# Reading a nanobody's grip on a ubiquitin-like protein, one mutation at a time

The target is a ubiquitin-like domain-containing protein from the Parcubacteria group, and the binder is a nanobody. The surface it covers is mostly greasy, with methionines along one helix, a small loop after it, and a neighboring strand, while a few charged residues sit around the edges. Every structure and every outcome here is computed, not measured, so any of the predicted effects on binding may be wrong.

Target: MNEEDMRKMAEDMSKISGVPKPVFLKIQYDGELQKITGKAEHSMFISEGATFSYLLHNIFIEYPEIAKRYSPGTLGFCIDGVPPKMHTPLFAGDTIIFSVPFHYSPE

Starting nanobody: QVQLVESGGGLVQAGGSLRLSCAASGITFSSTINGWYRQAPGKERELVAGISGSRGNTYYADSVKGRFTISRDNAKNTVYLQMNSLKPEDTAVYYCAALQLGIDPGPYWGQGTQVTVSS

Folding the sequences together gives this model.
């Protein structure tokens, strides 16, 4: 997937009236969450100004096993080194890092 | 797997009409943002018309306003471009495009359908 093509198409599609500007995000997962997602990262388009809770909802729809194993209050989240709140607005270029809390590694 | 397939292109005389169709599988158009792009020889691909997924709001490039109409049939998962009062300047390969908000949003493209308008 070409990031420049995604950005250009998001700009084009923002010309449609009544639709908030689509913005591009990157989602990254720690090693434990990768066992569920099967990937270290992926892209996501959201409407500009959507909150962190909207992002969580979409992640939990795609990866319901994360929601089954972890409540939102037990997962670690970070945007540019700062933990977000549920109402934190999201902007183009944000990278959201998902992690599990420190866990007992049985290896 | 997302697949977009355009149809309805062809050769038409100036002043004539064509209707393009874009049928989808692997994606539900009622929840996407769709666009028709065109690319003429030697020119960059340009957005011609767009339609929103949830409310059906539309956009048209100035060069086609009043002549082209984008529409969507959610039951058939198909987006249309009705092209009226065609001009030689409308000659291009027309591409259906889709962007789904959320995870793995695309962009998704069809392979294109040629429209040729003779004078």
């Amino acid at each position: 997937m070409n990031e420049e093509d995604m950005r250009k198409m998001a700009e084009d599609m923002s010309k449609i009236s009544g639709v908030p500007k689509p913005v591009f995000l990157k989602i990254q997962y720690d090693g434990e969450l990768q066992k569920i997602t099967g990937k270290a990262e992926h892209s996501m388009f959201i409407s500009e100004g959507a909150t962190f809770s909207y992002l969580l909802h979409n992640i939990f729809i795609e990866y319901p096993e994360i929601a089954k194993r972890y409540s939102p209050g037990t997962l670690g989240f970070c945007i540019d080194g700062v933990p977000p709140k549920m109402h934190t607005p999201l902007f183009a270029g944000d990278t959201i890092i998902f992690s599990v809390p420190f866990h007992y590694s049985p290896e | 797997q997302v697949q977009l397939v355009e149809s309805g292109g062809g050769l038409v005389q100036a002043g004539g009409s064509l209707r393009l169709s874009c049928a989808a599988s692997g994606i539900t158009f009622s929840s996407t943002i769709n666009g028709w792009y065109r690319q003429a020889p030697g020119k960059e691909r340009e957005l011609v018309a767009g339609i929103s997924g949830s409310r059906g709001n539309t956009y048209y490039a100035d060069s086609v306003k009043g002549r082209f109409t984008i529409s969507r049939d959610n039951a058939k998962n198909t987006v249309y471009l009705q092209m009226n009062s065609l001009k030689p300047e409308d000659t291009a390969v027309y591409y259906c495009a889709a962007l789904q908000l959320g995870i793995d949003p695309g962009p998704y493209w069809g392979q294109g359908t040629q429209v040729t308008v003779s004078s």

Numbers run sequentially along each chain shown, not by an antibody scheme. In the starting model, the binder's CDR3 does much of the work. Its L99 and L101 rest against the target's F45, G102 pairs backbone to backbone with that same F45, I103 sits among H42, M44, I59 and E62, and D104 forms a salt bridge with K39. P105 and P107 cover S43 to F45 and the methionines M1, M6 and M9. CDR2 reaches the target's loop, where N57 hydrogen-bonds to the backbone of S17 and Y59 lies over K15 and I16. From CDR1, I33 meets M13, and the framework's Y37 hydrogen-bonds to D12. Each round below changes the running best, which at first is this design.

1. Round one makes the mutation G102→S in CDR3. G102 has no side chain, and its backbone hydrogen-bonds with the backbone of the target's F45. When G102→S is introduced, the complex with the target is predicted to be weaker, so the starting design remains the running best. The model gives S102 no clear placement. A likely reason is size: even a small side chain may crowd this close backbone pairing.

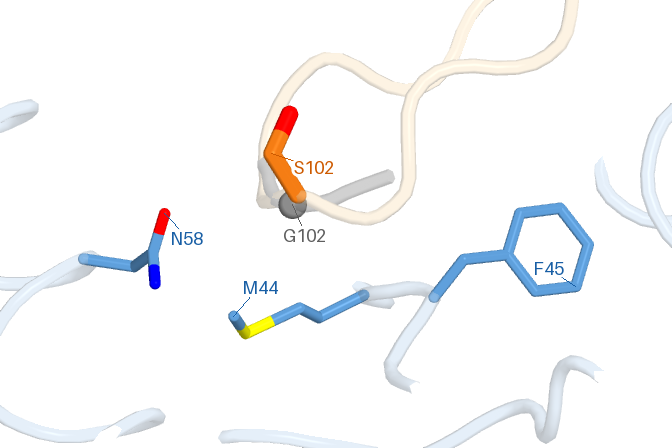
The G102→S mutation near target residues M44, F45 and N58, with the old side chain in gray, the new one in orange and the target in blue. Throughout, dashed lines are the polar contacts of just the one model drawn; the text follows the consensus of the predictions, so the two can differ.

2. Next comes S52→V in CDR2. S52 is small and polar, and makes only light contact with the target's I16 and V19. Predicted summary for S52→V: a setback, and the mutation is dropped. Yet V52 is modelled resting more fully on both I16 and V19, a sensible greasy match. The contacts don't explain the loss.

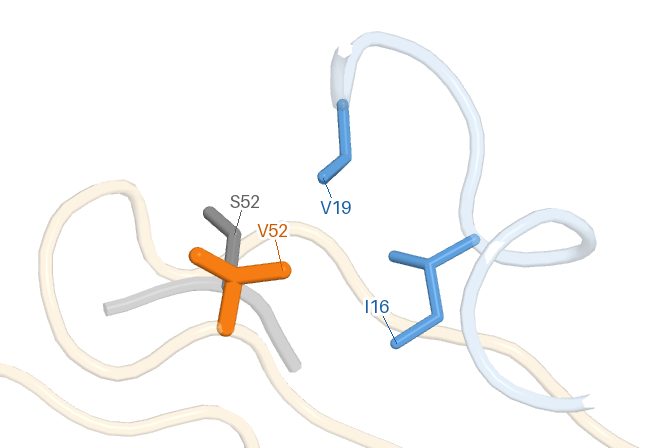
The S52→V mutation beside target residues I16 and V19.

3. This round tries Y59→N, also in CDR2. Y59 lays its aromatic ring over the target's K15 and I16. For the binder carrying Y59→N, the predicted association with the target is disfavored relative to the running best, which stays unchanged. N59 has no dependable position in the model. Asparagine is smaller and more polar, so it probably can't replace the ring's broad cover over I16 and the greasy part of K15.

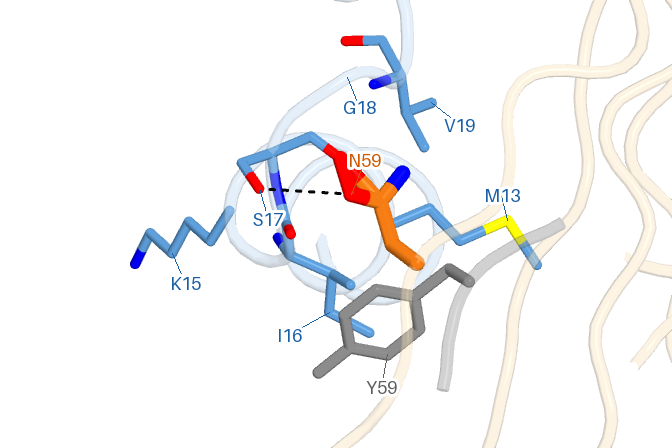
The Y59→N mutation near target residues M13, K15, I16, S17, G18 and V19.

4. Three mutations arrive together: I51→V and R55→H in CDR2, and G102→Y in CDR3. I51 lightly touches the target's I16, R55 lightly touches G18, and G102 holds the backbone bond with F45. In silico, the triple variant's affinity declines relative to the running best, and the starting design is kept. None of the three new residues is placed with confidence. Tyrosine's bulk at 102 is a plausible problem, since serine there also fared worse, but the round can't separate the three.

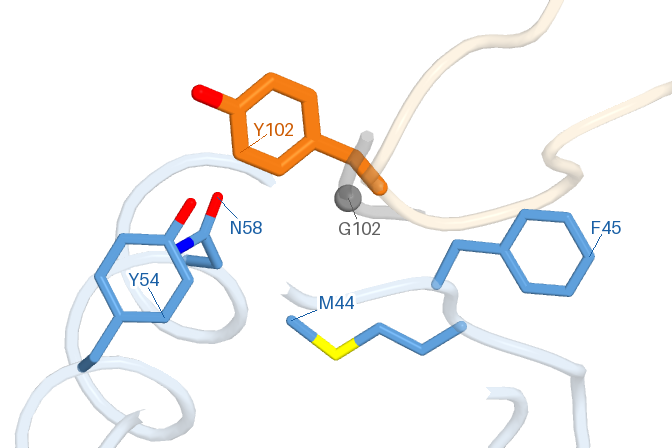
The G102→Y mutation laid onto the earlier design's pose, near target residues M44, F45, Y54 and N58.

5. Here N57→T and Y59→F change CDR2 while G106→L changes CDR3. N57's side chain hydrogen-bonds to the backbone of the target's S17, Y59 covers K15 and I16, and G106 only brushes M1 and M6. N57→T, Y59→F and G106→L, compared with the running best, are together predicted to reduce affinity for the target by a large margin. They are not carried forward. The model leaves all three replacements unsettled. Threonine is shorter than asparagine and may not reach S17 as well, though the blame can't be divided.

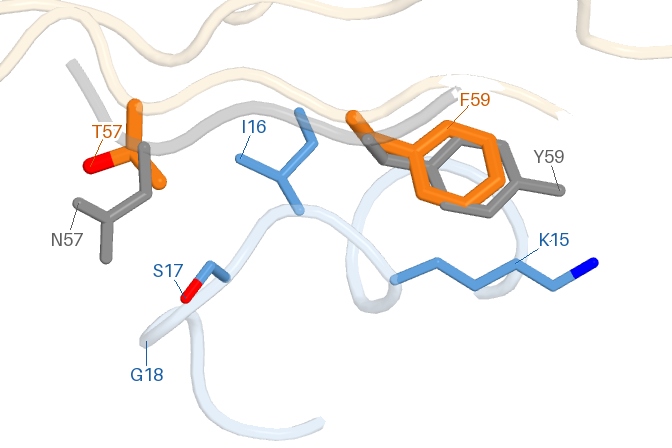
The N57→T and Y59→F mutations near target residues K15, I16, S17 and G18.

6. This round combines N57→L in CDR2 with P105→M and G106→L in CDR3. N57 holds its hydrogen bond to S17's backbone, P105 rests on the target's S43, M44 and F45, and G106 sits lightly by M1 and M6. The sequence containing all three is predicted to bind the target much more loosely, and the starting design still leads. No replacement has a trustworthy pose. Leucine can't make the hydrogen bond that asparagine's side chain made, which probably contributes, but the shares of the other two are unknown.

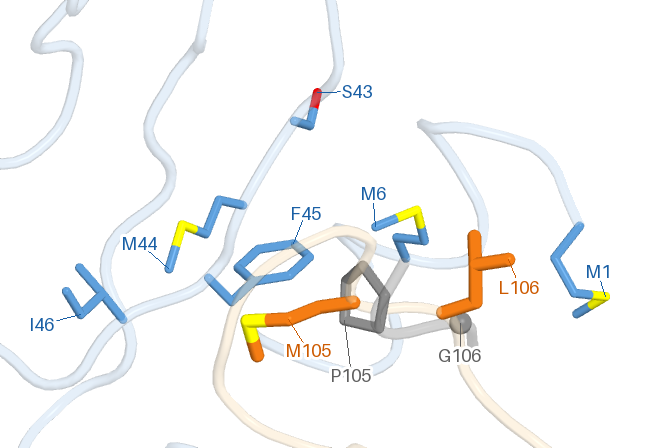
The P105→M and G106→L mutations near target residues M1, M6, S43, M44, F45 and I46.

7. G102→A puts a single methyl group on the CDR3 glycine whose backbone bonds with the target's F45. When G102→A is introduced, the complex is predicted to be weaker, and the glycine stays. A102 can't be placed reliably. Alanine adds no charge or polarity, so this fits the idea that a side chain of any size is unwelcome here.

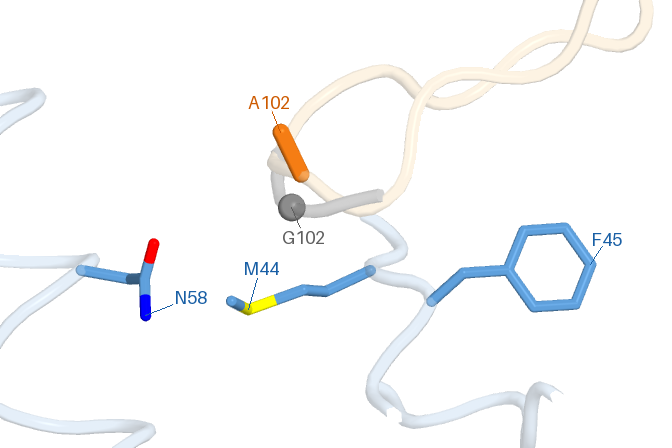
The G102→A mutation near target residues M44, F45 and N58.

8. L101→I swaps one greasy CDR3 side chain for another of equal size but different shape. L101 rests on the target's F45. Predicted summary for L101→I: a neutral change, with the starting design still the reference. I101 makes lighter contact with F45, I46 and Y54. Keeping a greasy side chain near F45 probably preserves most of what matters.

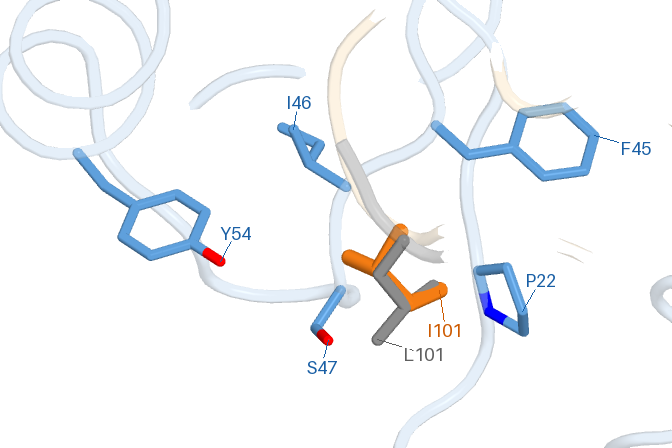
The L101→I mutation near target residues P22, F45, I46, S47 and Y54.

9. G106→I places a branched, greasy side chain in CDR3, where G106 has been lightly touching the target's M1 and M6. For the binder carrying G106→I, the predicted association with the target is disfavored relative to the running best, so G106 is retained. The model can't settle I106. Isoleucine should suit methionines chemically, so its bulk is the likelier difficulty.

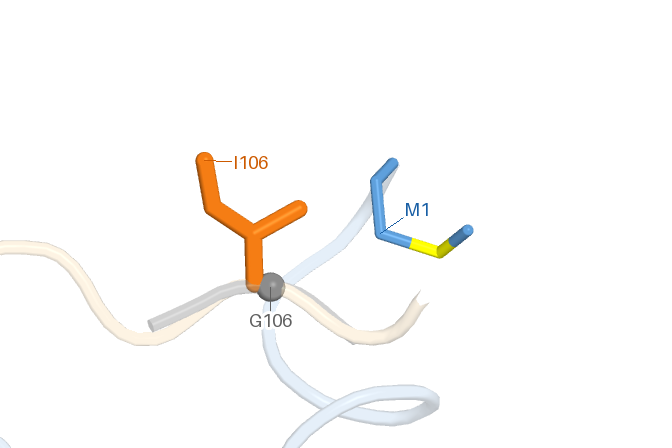
The G106→I mutation near target residue M1.

10. Three mutations are combined: S52→L in CDR2, with A97→S and L101→V in CDR3. S52 lightly meets the target's I16 and V19, A97 brushes M9, and L101 lies on F45. In silico, the triple variant's affinity is on par with the running best, which is not replaced. L52 rests on V19, S97 still brushes M9, and V101 stays against F45. With those contacts largely kept, an even result is reasonable, although gains and losses could be cancelling out.

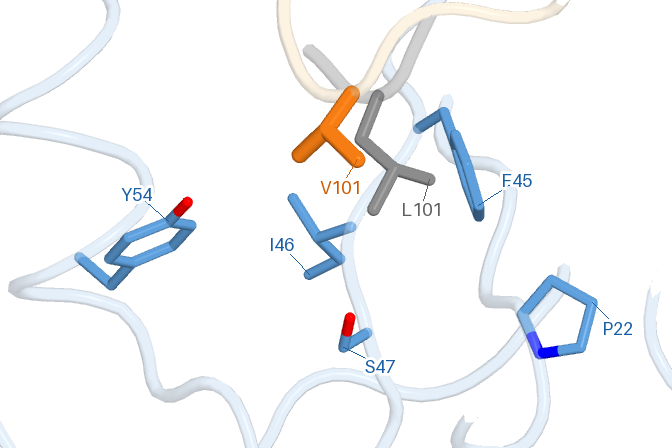
The L101→V mutation near target residues P22, F45, I46, S47 and Y54.

11. G50→K puts a long, positively charged side chain at the base of CDR2, where G50 lightly touches the target's I16. G50→K, compared with the running best, is predicted to reduce affinity for the target greatly, and it goes no further. K50 has no convincing pose. The target's D12 is in the neighborhood and could in principle attract a lysine, but the size of the side chain probably outweighs that.

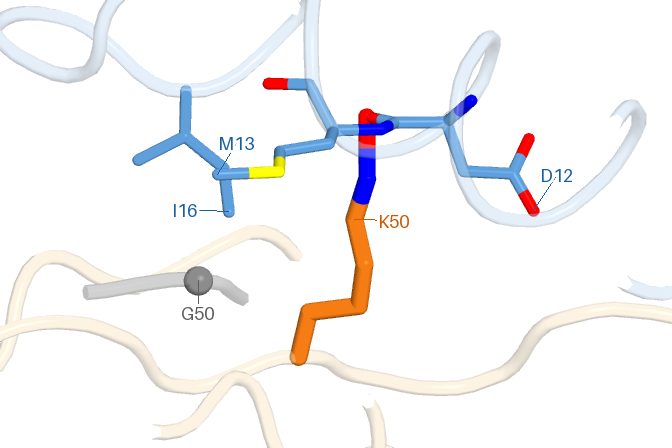
The G50→K mutation near target residues D12, M13 and I16.

12. G106→E adds a negative charge in CDR3, at the glycine beside the target's M1 and M6. The sequence containing G106→E is predicted to bind the target more loosely, leaving the starting design in front. E106 is not clearly positioned. A charged group gains little beside greasy methionines, and its bulk may hurt as well, as isoleucine's seemed to.

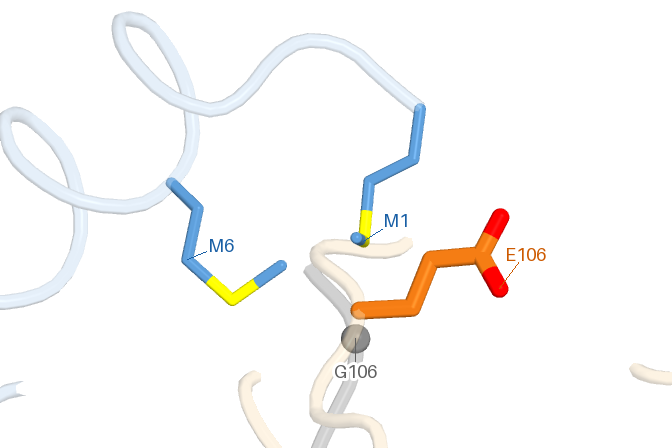
The G106→E mutation near target residues M1 and M6.

13. P107→G removes a CDR3 proline that rests on the target's M1, M6 and M9. When P107→G is introduced, the complex with the target is predicted to be tighter, and this variant becomes the running best. G107 itself only grazes M1 and M6. Around it, though, A97 now rests on M9, L99 on A10 and W109 on M1, while Y37's contact with M9, P105's with M44 and D104's salt bridge with K39 are lost. Perhaps the smaller glycine lets its neighbors settle closer to the helix.

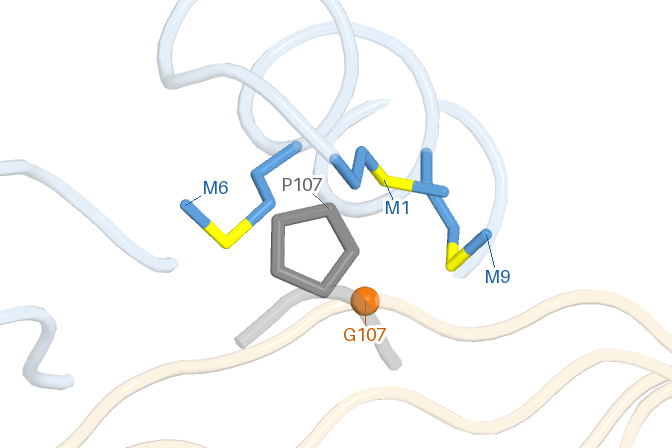
The P107→G mutation near target residues M1, M6 and M9.

14. Built on that new running best, this round joins G35→V in CDR1 with I103→S and G107→I in CDR3. G35 lightly touches the target's M13, I103 sits against H42, I59 and E62, and G107 grazes M1 and M6. Predicted summary for the trio: a severe setback, and the P107→G design is kept. None of the new side chains finds a firm place. Serine is too small and polar to replace I103's greasy contact, a likely part of the loss, but the other two can't be cleared.

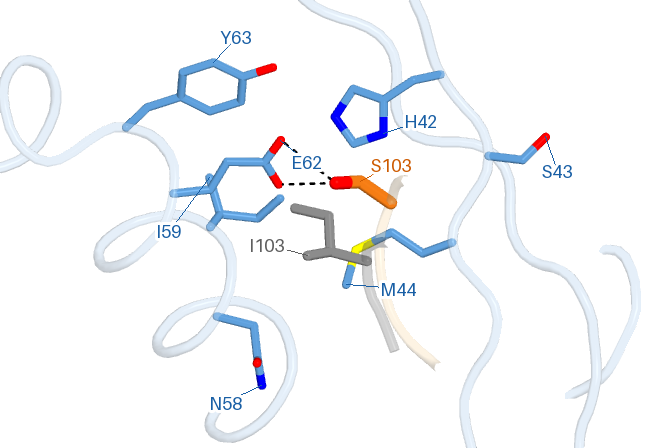
The I103→S mutation near target residues H42, S43, M44, N58, I59, E62 and Y63.

15. Larger side chains come in at three sites: G35→W in CDR1, and L99→W and G107→L in CDR3. G35 lightly meets the target's M13, L99 nestles among M9, A10, M13 and F45, and G107 grazes M1 and M6. For the binder carrying all three, the predicted association is strongly disfavored relative to the running best, which is unchanged. The model is unsure of every replacement. So much added bulk probably doesn't fit, but which site suffers most is unclear.

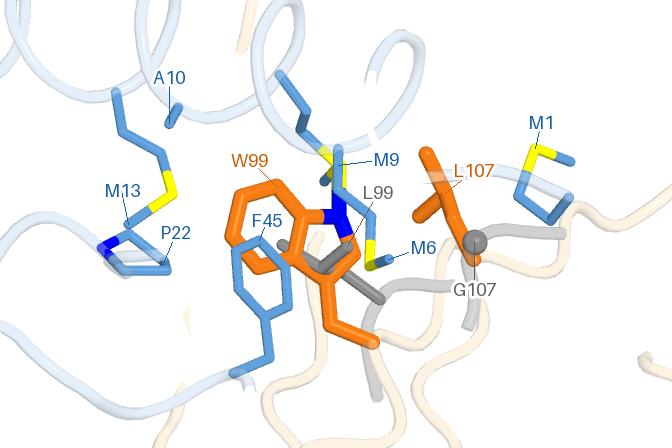
The L99→W and G107→L mutations near target residues M1, M6, M9, A10, M13, P22 and F45.

16. This round trims side chains with I33→V in CDR1, N57→G in CDR2 and I103→G in CDR3. I33 rests on the target's M13, N57 hydrogen-bonds to S17's backbone, and I103 lies against H42, I59 and E62. In silico, the triple variant's affinity declines relative to the running best, and the P107→G design holds its place. V33 still covers M13, but G57 and G103 make only light contacts, and L101 loses P22. T58 gains a backbone hydrogen bond with S17, while D104 ends up near the like-charged E62. The lost side-chain contacts at 57 and 103 are the likeliest cause, though not separable.

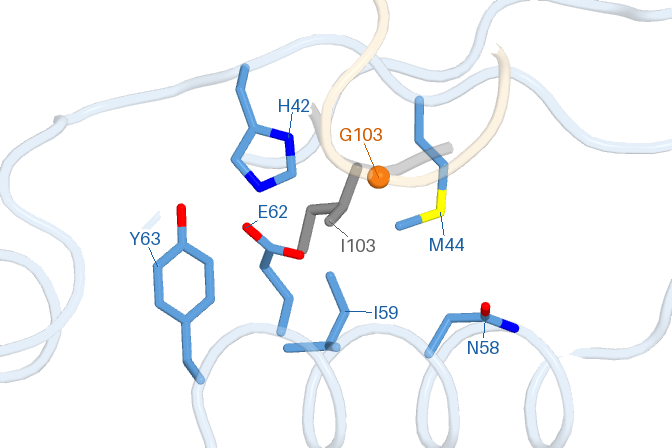
The I103→G mutation near target residues H42, M44, N58, I59, E62 and Y63.

17. The mutations here are I51→L and T58→W in CDR2, and D104→R in CDR3. I51 lightly touches the target's I16, T58 lightly touches I16 and S17, and D104 has no steady partner. I51→L, T58→W and D104→R, compared with the running best, are together predicted to enhance affinity for the target, and all three are carried forward. R104 forms a salt bridge with E62, W58's backbone hydrogen-bonds with S17, and L51 still only touches I16. Nearby, S52 reaches I16, I103 reaches M44 and P105 reaches F24. Swapping a negative charge for a positive one near E62 is a sensible contributor, but the three mutations were never tested apart.

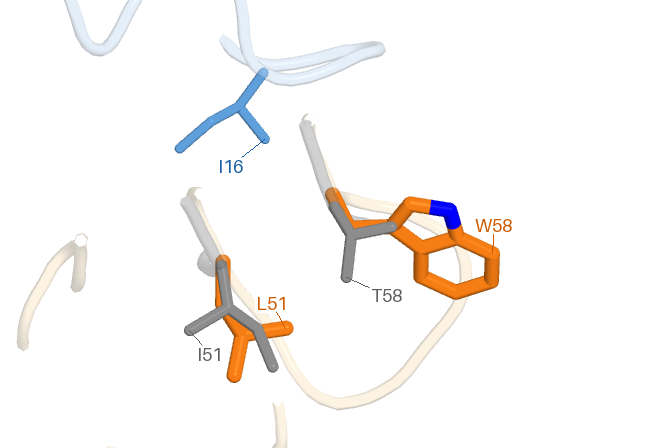
The T58→W and I51→L mutations near target residue I16.

The overall best is therefore the round 17 design, which carries P107→G, I51→L, T58→W and D104→R. It is predicted to bind far better than the start, with moderate confidence in its modelled interface.

Final nanobody: QVQLVESGGGLVQAGGSLRLSCAASGITFSSTINGWYRQAPGKERELVAGLSGSRGNWYYADSVKGRFTISRDNAKNTVYLQMNSLKPEDTAVYYCAALQLGIRPGGYWGQGTQVTVSS

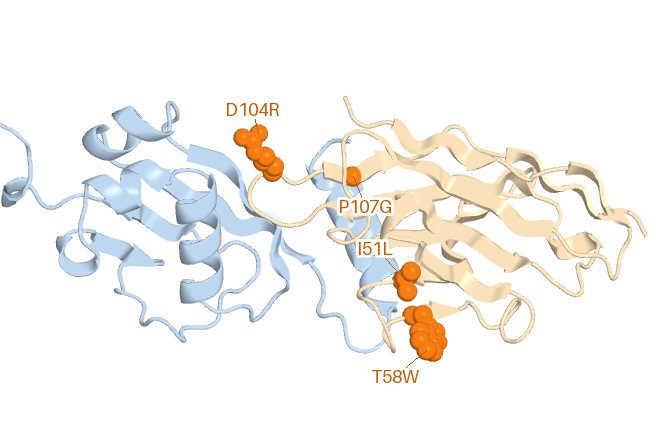
The whole final complex, with the target in pale blue, the binder in pale orange, and the side chains that differ from the start shown as orange spheres.

What does this target want from a binder? The predictions favor a greasy CDR3 core. L99 sits among the target's helix methionines and F45, and L101 lies by P22 and F45, where isoleucine was tolerated alone and valine in company. I103 fills the space around H42, M44 and I59, and cutting it to serine or glycine went with losses, always alongside other changes.

They also favor leaving some places bare. At G102, serine and alanine each did worse alone, and tyrosine did worse in a group. G106 disfavored isoleucine and glutamate alone, and leucine in groups, while lysine at G50 was strongly disfavored. At 107, glycine beat proline, and the rounds that put larger greasy residues there did much worse, with other mutations present.

Along the loop, the predictions favor an asparagine at 57 that can hydrogen-bond to S17's backbone, since every round replacing it lost ground, and a broad aromatic at 59 over K15 and I16. Near E62, a positive side chain at 104 looks more promising than a negative one, though that rests on one combined round. S52 is a caution: valine gained contact there yet was predicted to be worse, so more contact alone is no guarantee of tighter binding.